Nanobody design against an ANTAR domain-containing protein

How does a binder grip a mostly helical surface where methionines and a leucine lie among charged side chains? Covering the nonpolar groups can pay, but burying a charge without a partner is costly. This is the problem posed by an ANTAR domain-containing protein from an Actinomycetota bacterium, whose sequence here may be a single domain. All structures and binding outcomes below come from computation, not from experiment.

Target sequence: MKSTHDDPTLPEDHDEIKREELEALEREVDGLKTALGTRTLIGKAIGLIIEREGVNETEAFEMLKTMSQHTNVRLRDVAARLAQEAQPAGKQEPEAPPP

Starting nanobody: QVQLVESGGGSVQAGGSLRLSCAASGTTSKIFEYGWFRQAPGKEREGVAALEKFFGSTYYADSVKGRFTVSLDNAKNTVYLQMNSLKPEDTALYYCAAGAIFREPNLDLDDYDYWGQGTQVTVSA

Here is the predicted structure of the unmutated complex.
Amino acid sequence: MKSTHDDPTLPEDHDEIKREELEALEREVDGLKTALGTRTLIGKAIGLIIEREGVNETEAFEMLKTMSQHTNVRLRDVAARLAQEAQPAGKQEPEAPPP
Amino acid sequence: QVQLVESGGGSVQAGGSLRLSCAASGTTSKIFEYGWFRQAPGKEREGVAALEKFFGSTYYADSVKGRFTVSLDNAKNTVYLQMNSLKPEDTALYYCAAGAIFREPNLDLDDYDYWGQGTQVTVSA
């Protein structure tokens, strides 16, 4: 009977399979976190445009897409910049540049 | 359609200040950029100051940098040009313009789609 005699390779094969599954799951979780972050940024940018322009959600999204198209910058990156740059300056010190 | 109406022009002595206003109306959600241009008698229209609506980036002609400030009140769809330390060379008809392209602010006349009628600024020595 060879199972316990071969077990150094058998436990390593089992551990390697578990490690590969963990790594795959970690990649899936990271991908989901990235997608959620992107959706959150786009939603935030849409909300800011609605507030500033007095437009509905569809119009705000079209404006955001237009910004992306005109700059060849990904929608998520335009949204992220809008959320960052559009923050009120009321808390900034007089000498500090905006972030 | 977008309509632009300038106001605030007038006569002032050198060293004085004026604040120009430009009220935008119509389909203002199409606007991504505002600009101020001027034309003195016998000269070509030239760029003065530009502002990108969403990030607030600005650009100024060298001749006005440090003296003029462009700003936007987005709630009123109104663009301002604060002109300080005015010189006789600043005498011109001042135009408000708006562009539908989202880009870094610039003073290229061809990038502006909508134009006001202009307001006269006269600076006496």

Numbering runs sequentially along each chain and follows no antibody scheme. Every edit is made on the nanobody, and each variant is built from and compared with the running best, initially the starting design.

Variant 1 has glutamine in place of Ala100, a CDR3 residue that only grazes the target's His70. Predicted binding is essentially unchanged, and the edit is dropped. Glutamine grazes the same histidine, so its extra length and amide apparently find nothing useful.

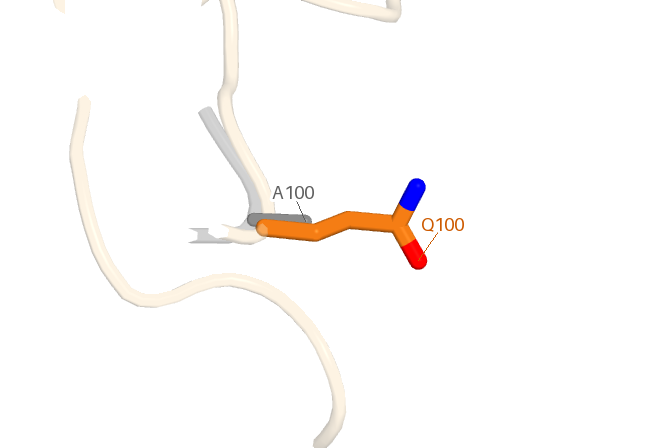
Glutamine in place of Ala100, with the old side chain gray and the new one orange; target residues, blue in the close-ups, are too distant to be drawn here. Each close-up shows one of several predicted models, with close polar atoms joined by dashes; some don't hold up in repeat predictions, and the text doesn't count them.

Variant 2 puts isoleucine in place of Phe54 in CDR2. The phenylalanine lies against the target's Glu53, Met63, Met67 and Leu82 and makes a backbone hydrogen bond to Arg52. The edit is predicted to boost binding, giving a new running best. The pose shifts, and isoleucine keeps just the hydrogen bond and the Met67 contact. Lost contacts do not explain a gain, but a smaller side chain may let the loop settle more comfortably.

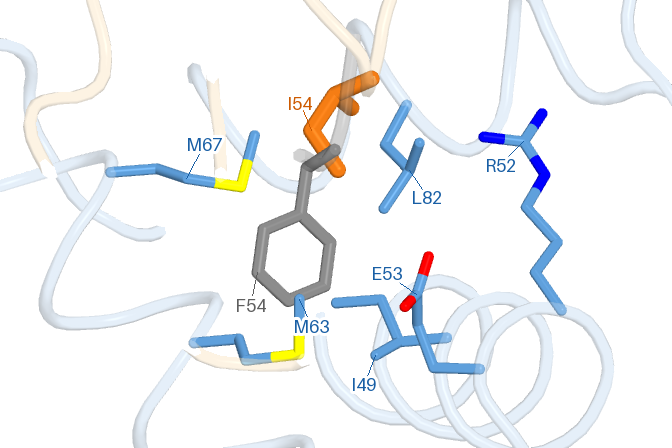
Isoleucine in place of Phe54, with the target's Arg52, Glu53, Met63, Met67 and Leu82.

In CDR1, Ser29 now only brushes the target's Val55 and Met63, and variant 3 has tyrosine in its place. This is predicted to boost binding, and the edit is carried forward. In a shifted pose, the ring rests on Val55, Glu59 and Met63, probably covering surface that serine is too short to reach.

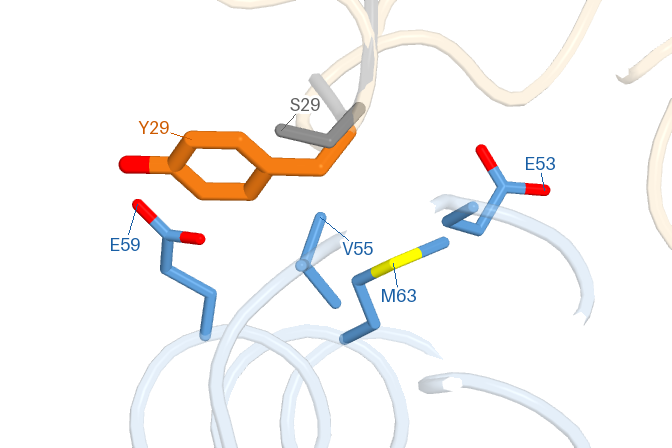
Tyrosine in place of Ser29, with the target's Glu53, Val55, Glu59 and Met63.

Variant 4 tries valine in place of Ile54, which sits against the target's Met67. Predicted binding holds about level, so isoleucine stays. The pose moves, but valine still meets Met67 and makes a backbone hydrogen bond to Arg52. Either compact, branched side chain seems sufficient here.

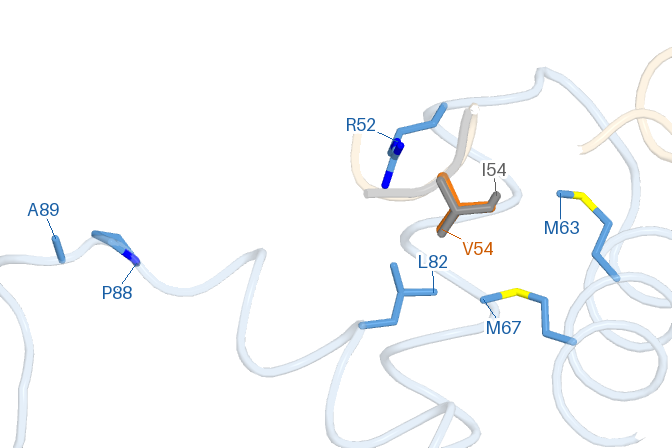
Valine in place of Ile54, with the target's Arg52, Met63, Met67 and Leu82.

Variant 5 combines aspartate in place of Tyr29, valine in place of Ile54 and tyrosine in place of Phe55. On the target, Tyr29 covers Val55, Glu59 and Met63, Ile54 touches Met67, and the CDR2 residue Phe55 spans Met67, Arg81, Leu82 and Glu85. The combination is predicted to diminish binding greatly and is discarded. The nanobody adopts a different pose, with Tyr55 against the target's Thr38, Arg39 and Ile42 and no lasting contact from Asp29 or Val54. Valine alone was tolerated, which casts suspicion on the other edits. Aspartate could be repelled by the target's Glu59, but no single cause is isolated.

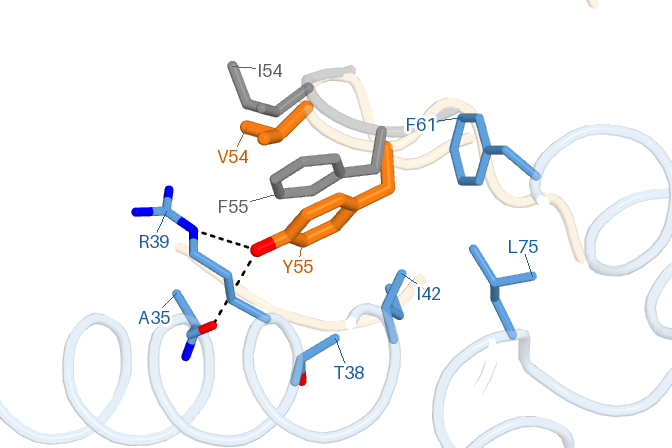
Tyrosine in place of Phe55 and valine in place of Ile54, with the old binder laid onto the new pose near the target's Thr38, Arg39 and Ile42.

Variant 6 has leucine in place of Phe55, whose ring lies on the target's Met67, Arg81, Leu82 and Glu85. The edit is predicted to diminish binding sharply and is not kept. As the pose shifts, leucine loses Met67 and only skims the other three. It is nonpolar too, but probably lacks the reach and flat face to bridge them.

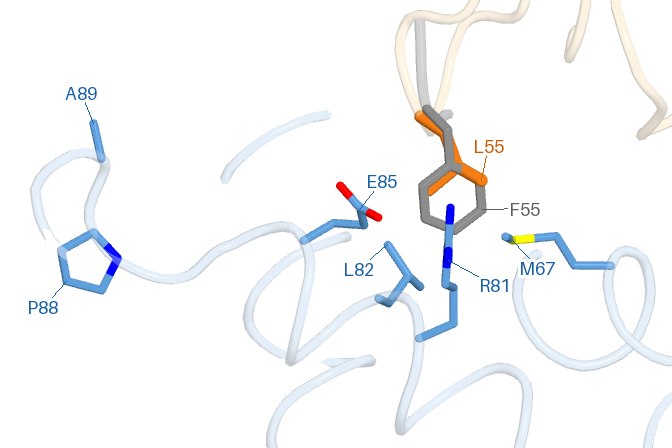
Leucine in place of Phe55, with the target's Met67, Arg81, Leu82 and Glu85.

Variant 7 brings isoleucine in place of Glu33 in CDR1, along with glutamate in place of Ala100 and aspartate in place of Glu104 in CDR3. Ala100 grazes the target's His70, and the other two have no lasting target contact. Together the edits are predicted to boost binding, and all three enter the running best. The pose shifts, Glu100 brushes the target's Thr66 and His70, and Ile33 and Asp104 remain out of contact. These contacts do not explain the gain, and no one edit can be credited.

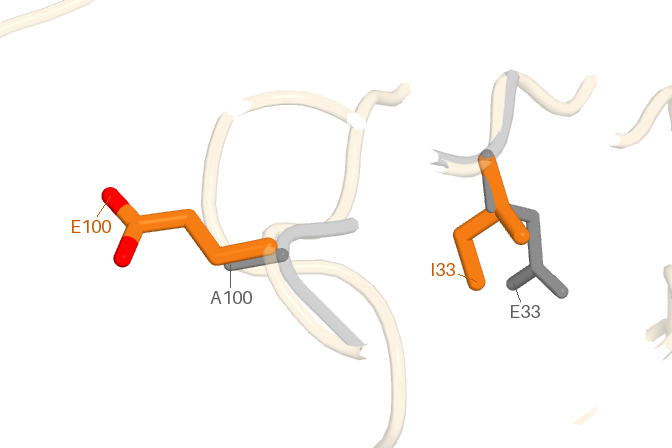
Glutamate in place of Ala100 and isoleucine in place of Glu33, with no target residue near enough to draw.

Phe32 in CDR1 rests on the target's Met63, Thr66 and Met67, and variant 8 has leucine in its place. The change is predicted to diminish binding severely, so phenylalanine stays. No reliable pose emerges. Methionine sulfur interacts well with aromatic rings, and leucine may be unable to fill the same space between the two methionines.

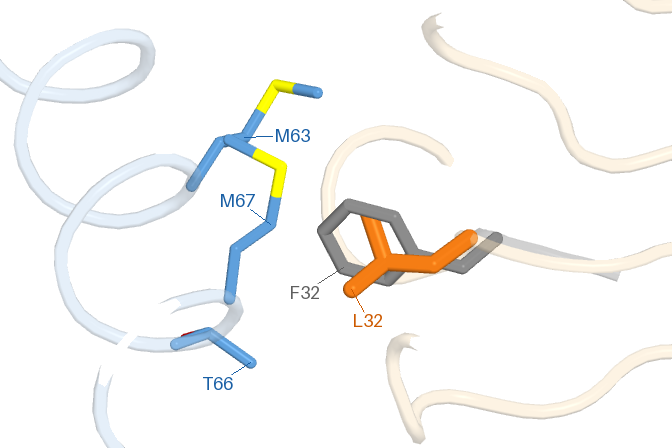
Leucine in place of Phe32, with the target's Met63, Thr66 and Met67.

Variant 9 restores serine in place of Tyr29, which in the running best covers the target's Val55, Glu59 and Met63 and also hydrogen-bonds to Glu62. The reversal is predicted to diminish binding, and tyrosine is retained. Serine makes only glancing contact with Val55 and Met63. This agrees with variant 3 and suggests that the ring, perhaps helped by its hydroxyl, still contributes.

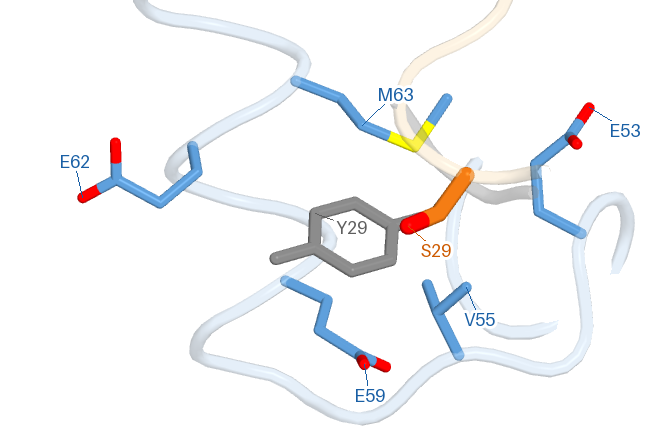
Serine in place of Tyr29, with the target's Val55, Glu59, Glu62 and Met63.

Variant 10 carries isoleucine in place of Lys30, tryptophan in place of Phe32 and tyrosine in place of Phe102. Lys30 in CDR1 brushes the target's Glu62, while Phe32 lies on Met63, Thr66 and Met67. Phe102 in CDR3 sits against the target's Met67, His70 and Thr71, with a backbone hydrogen bond to His70. The set is predicted to diminish binding heavily and is set aside. There is no trustworthy pose to inspect. Enlarging two rings that share Met67 may crowd the site, and losing a positive charge near Glu62 may hurt, but this variant cannot separate the effects.

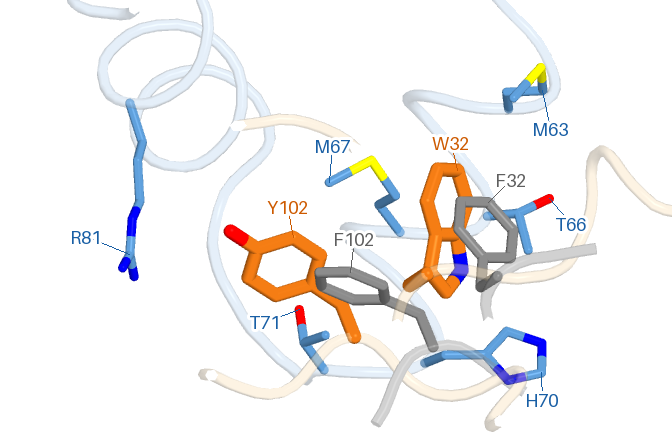
Tyrosine in place of Phe102 and tryptophan in place of Phe32, with the target's Met63, Thr66, Met67, His70 and Thr71.

Variant 11 puts glutamine in place of Phe55, the ring spanning the target's Met67, Arg81, Leu82 and Glu85. It is predicted to diminish binding, and the running best stands. In a shifted pose, glutamine hydrogen-bonds to Glu85 but gives up the packing. One polar bond seems to be only partial compensation for the ring.

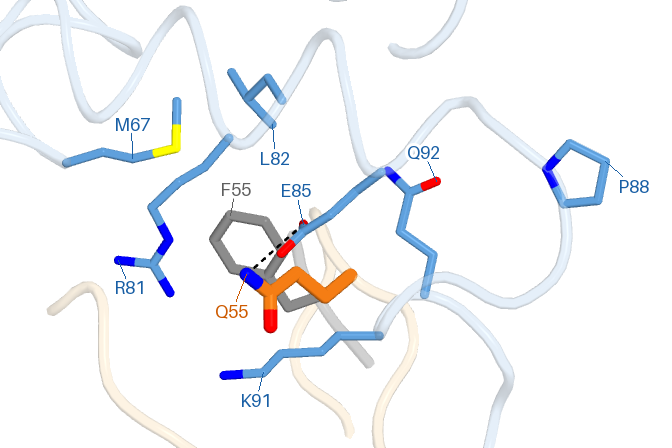
Glutamine in place of Phe55, with the target's Met67, Arg81, Leu82 and Glu85.

Variant 12 has leucine in place of Thr58, a CDR2 residue with no persistent target contact. Predicted binding is much the same, and the edit is left behind. Although the pose shifts, leucine finds no stable partner either, so its nonpolar surface presumably goes unused.

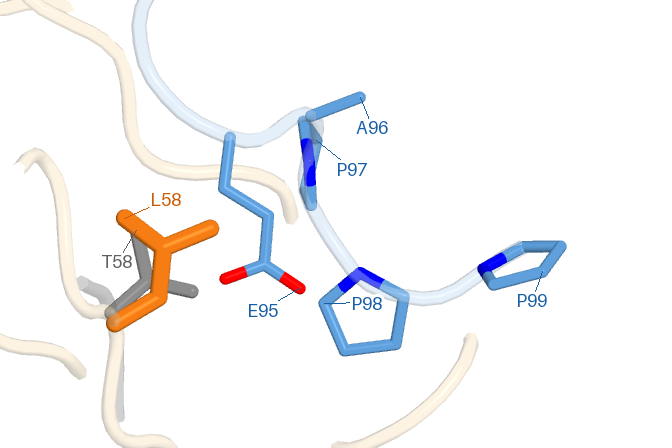
Leucine in place of Thr58, with the target's Glu95, Ala96 and Pro97 to Pro99.

Variant 13 revisits leucine in place of Phe55, now with the edits of variant 7 present and the ring still on the target's Met67, Arg81, Leu82 and Glu85. Again it is predicted to diminish binding sharply and is rejected. Leucine merely skims Arg81, Leu82 and Glu85, and the shifted pose also costs the binder's Tyr29 its packing against the target's Val55. Phe55 may therefore help position the whole nanobody.

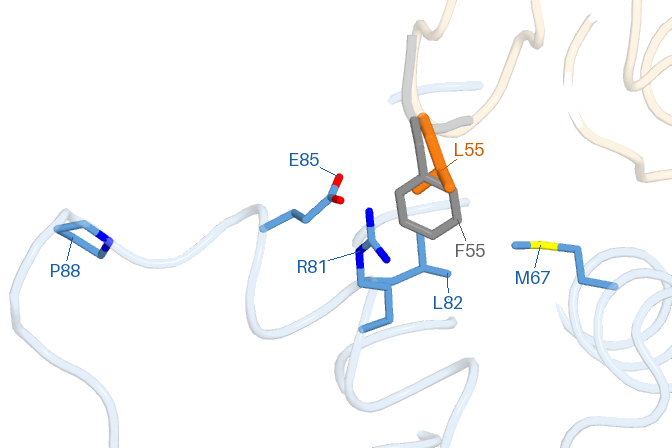
Leucine in place of Phe55, beside the target's Met67, Arg81, Leu82, Glu85 and Pro88.

In variant 14, asparagine stands in place of Phe102, which contacts the target's Met67, His70 and Thr71 and bonds to His70 through the backbone. The edit is predicted to diminish binding drastically and is not adopted. No dependable pose is found. A short polar amide probably cannot replace the ring's broad contact with this helix.

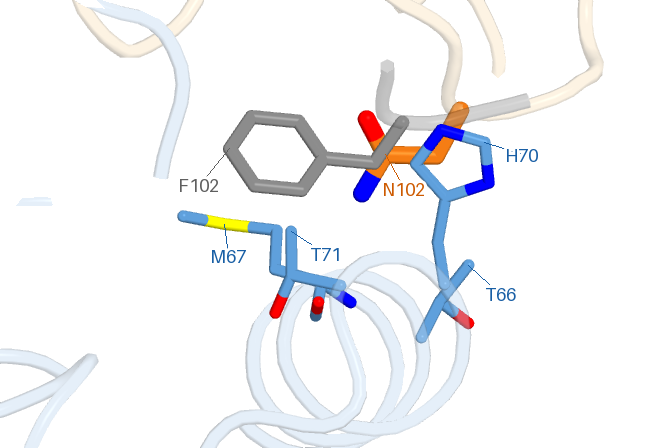
Asparagine in place of Phe102, with the target's Thr66, Met67, His70 and Thr71.

Variant 15 has asparagine in place of Gly56, a CDR2 residue lacking any regular contact with the target. Predicted binding hardly moves, and glycine stays. The pose shifts without giving asparagine a lasting contact, suggesting that the loop accepts this side chain but gains nothing from it.

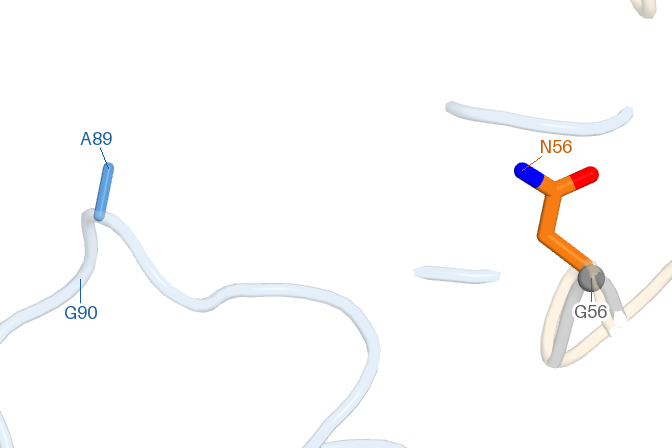
Asparagine in place of Gly56, with the target's Ala89 and Gly90.

Variant 16 makes a single edit, tryptophan in place of Phe32, the ring on the target's Met63, Thr66 and Met67. This is predicted to diminish binding severely, and it is discarded. No credible pose results, so this edit alone could account for variant 10. With leucine also disfavored, the site appears to need phenylalanine's particular size and shape.

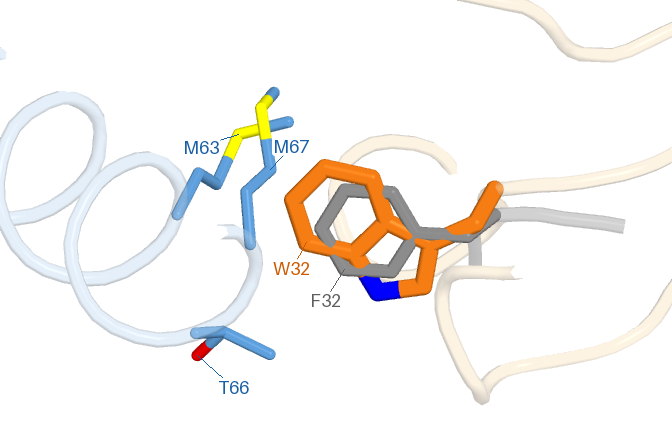
Tryptophan in place of Phe32, with the target's Met63, Thr66 and Met67.

The overall best is variant 7, which differs from the start by Tyr29, Ile33, Ile54, Glu100 and Asp104. It is predicted to bind far better than the starting design, with moderate confidence in the modelled interface.

Final sequence: QVQLVESGGGSVQAGGSLRLSCAASGTTYKIFIYGWFRQAPGKEREGVAALEKIFGSTYYADSVKGRFTVSLDNAKNTVYLQMNSLKPEDTALYYCAAGEIFRDPNLDLDDYDYWGQGTQVTVSA

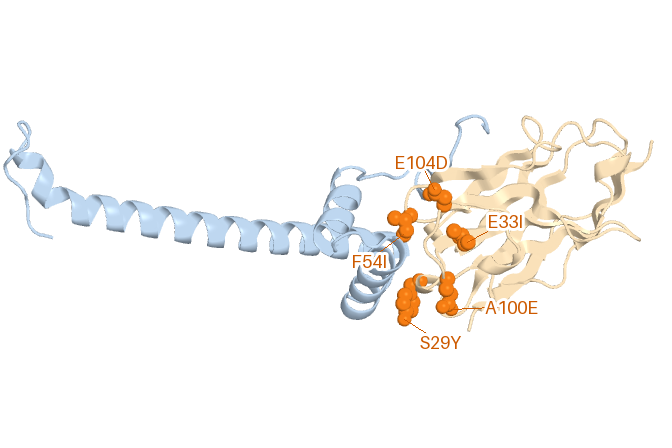
The final complex, with the target pale blue, the binder pale orange and the side chains that differ from the start as orange spheres.

The predictions favor a binder that surrounds the target's Met67 with three phenylalanines, one from each CDR. Phe32 also covers the target's Met63 and Thr66, Phe55 reaches Arg81, Leu82 and Glu85, and Phe102 meets His70 and Thr71. Beside them, binder position 54 does better with compact isoleucine or valine, and position 29 with a tyrosine that covers the target's Val55, Glu59 and Met63 and bonds to Glu62. The binder's Lys53 and Asn74 form polar links to the target's Arg52 and Glu53, its Ile101 touches His70 and its Ser71 touches Pro94, though these four positions are untested.

The edits to avoid, by these predictions, are leucine or tryptophan at binder position 32, leucine or glutamine at 55, asparagine at 102 and serine at 29. The single edits tried at 56, 58 and 100 offer no predicted gain. Above all, the models favor rings that fit the target's methionine patch, where being nonpolar or large is not enough.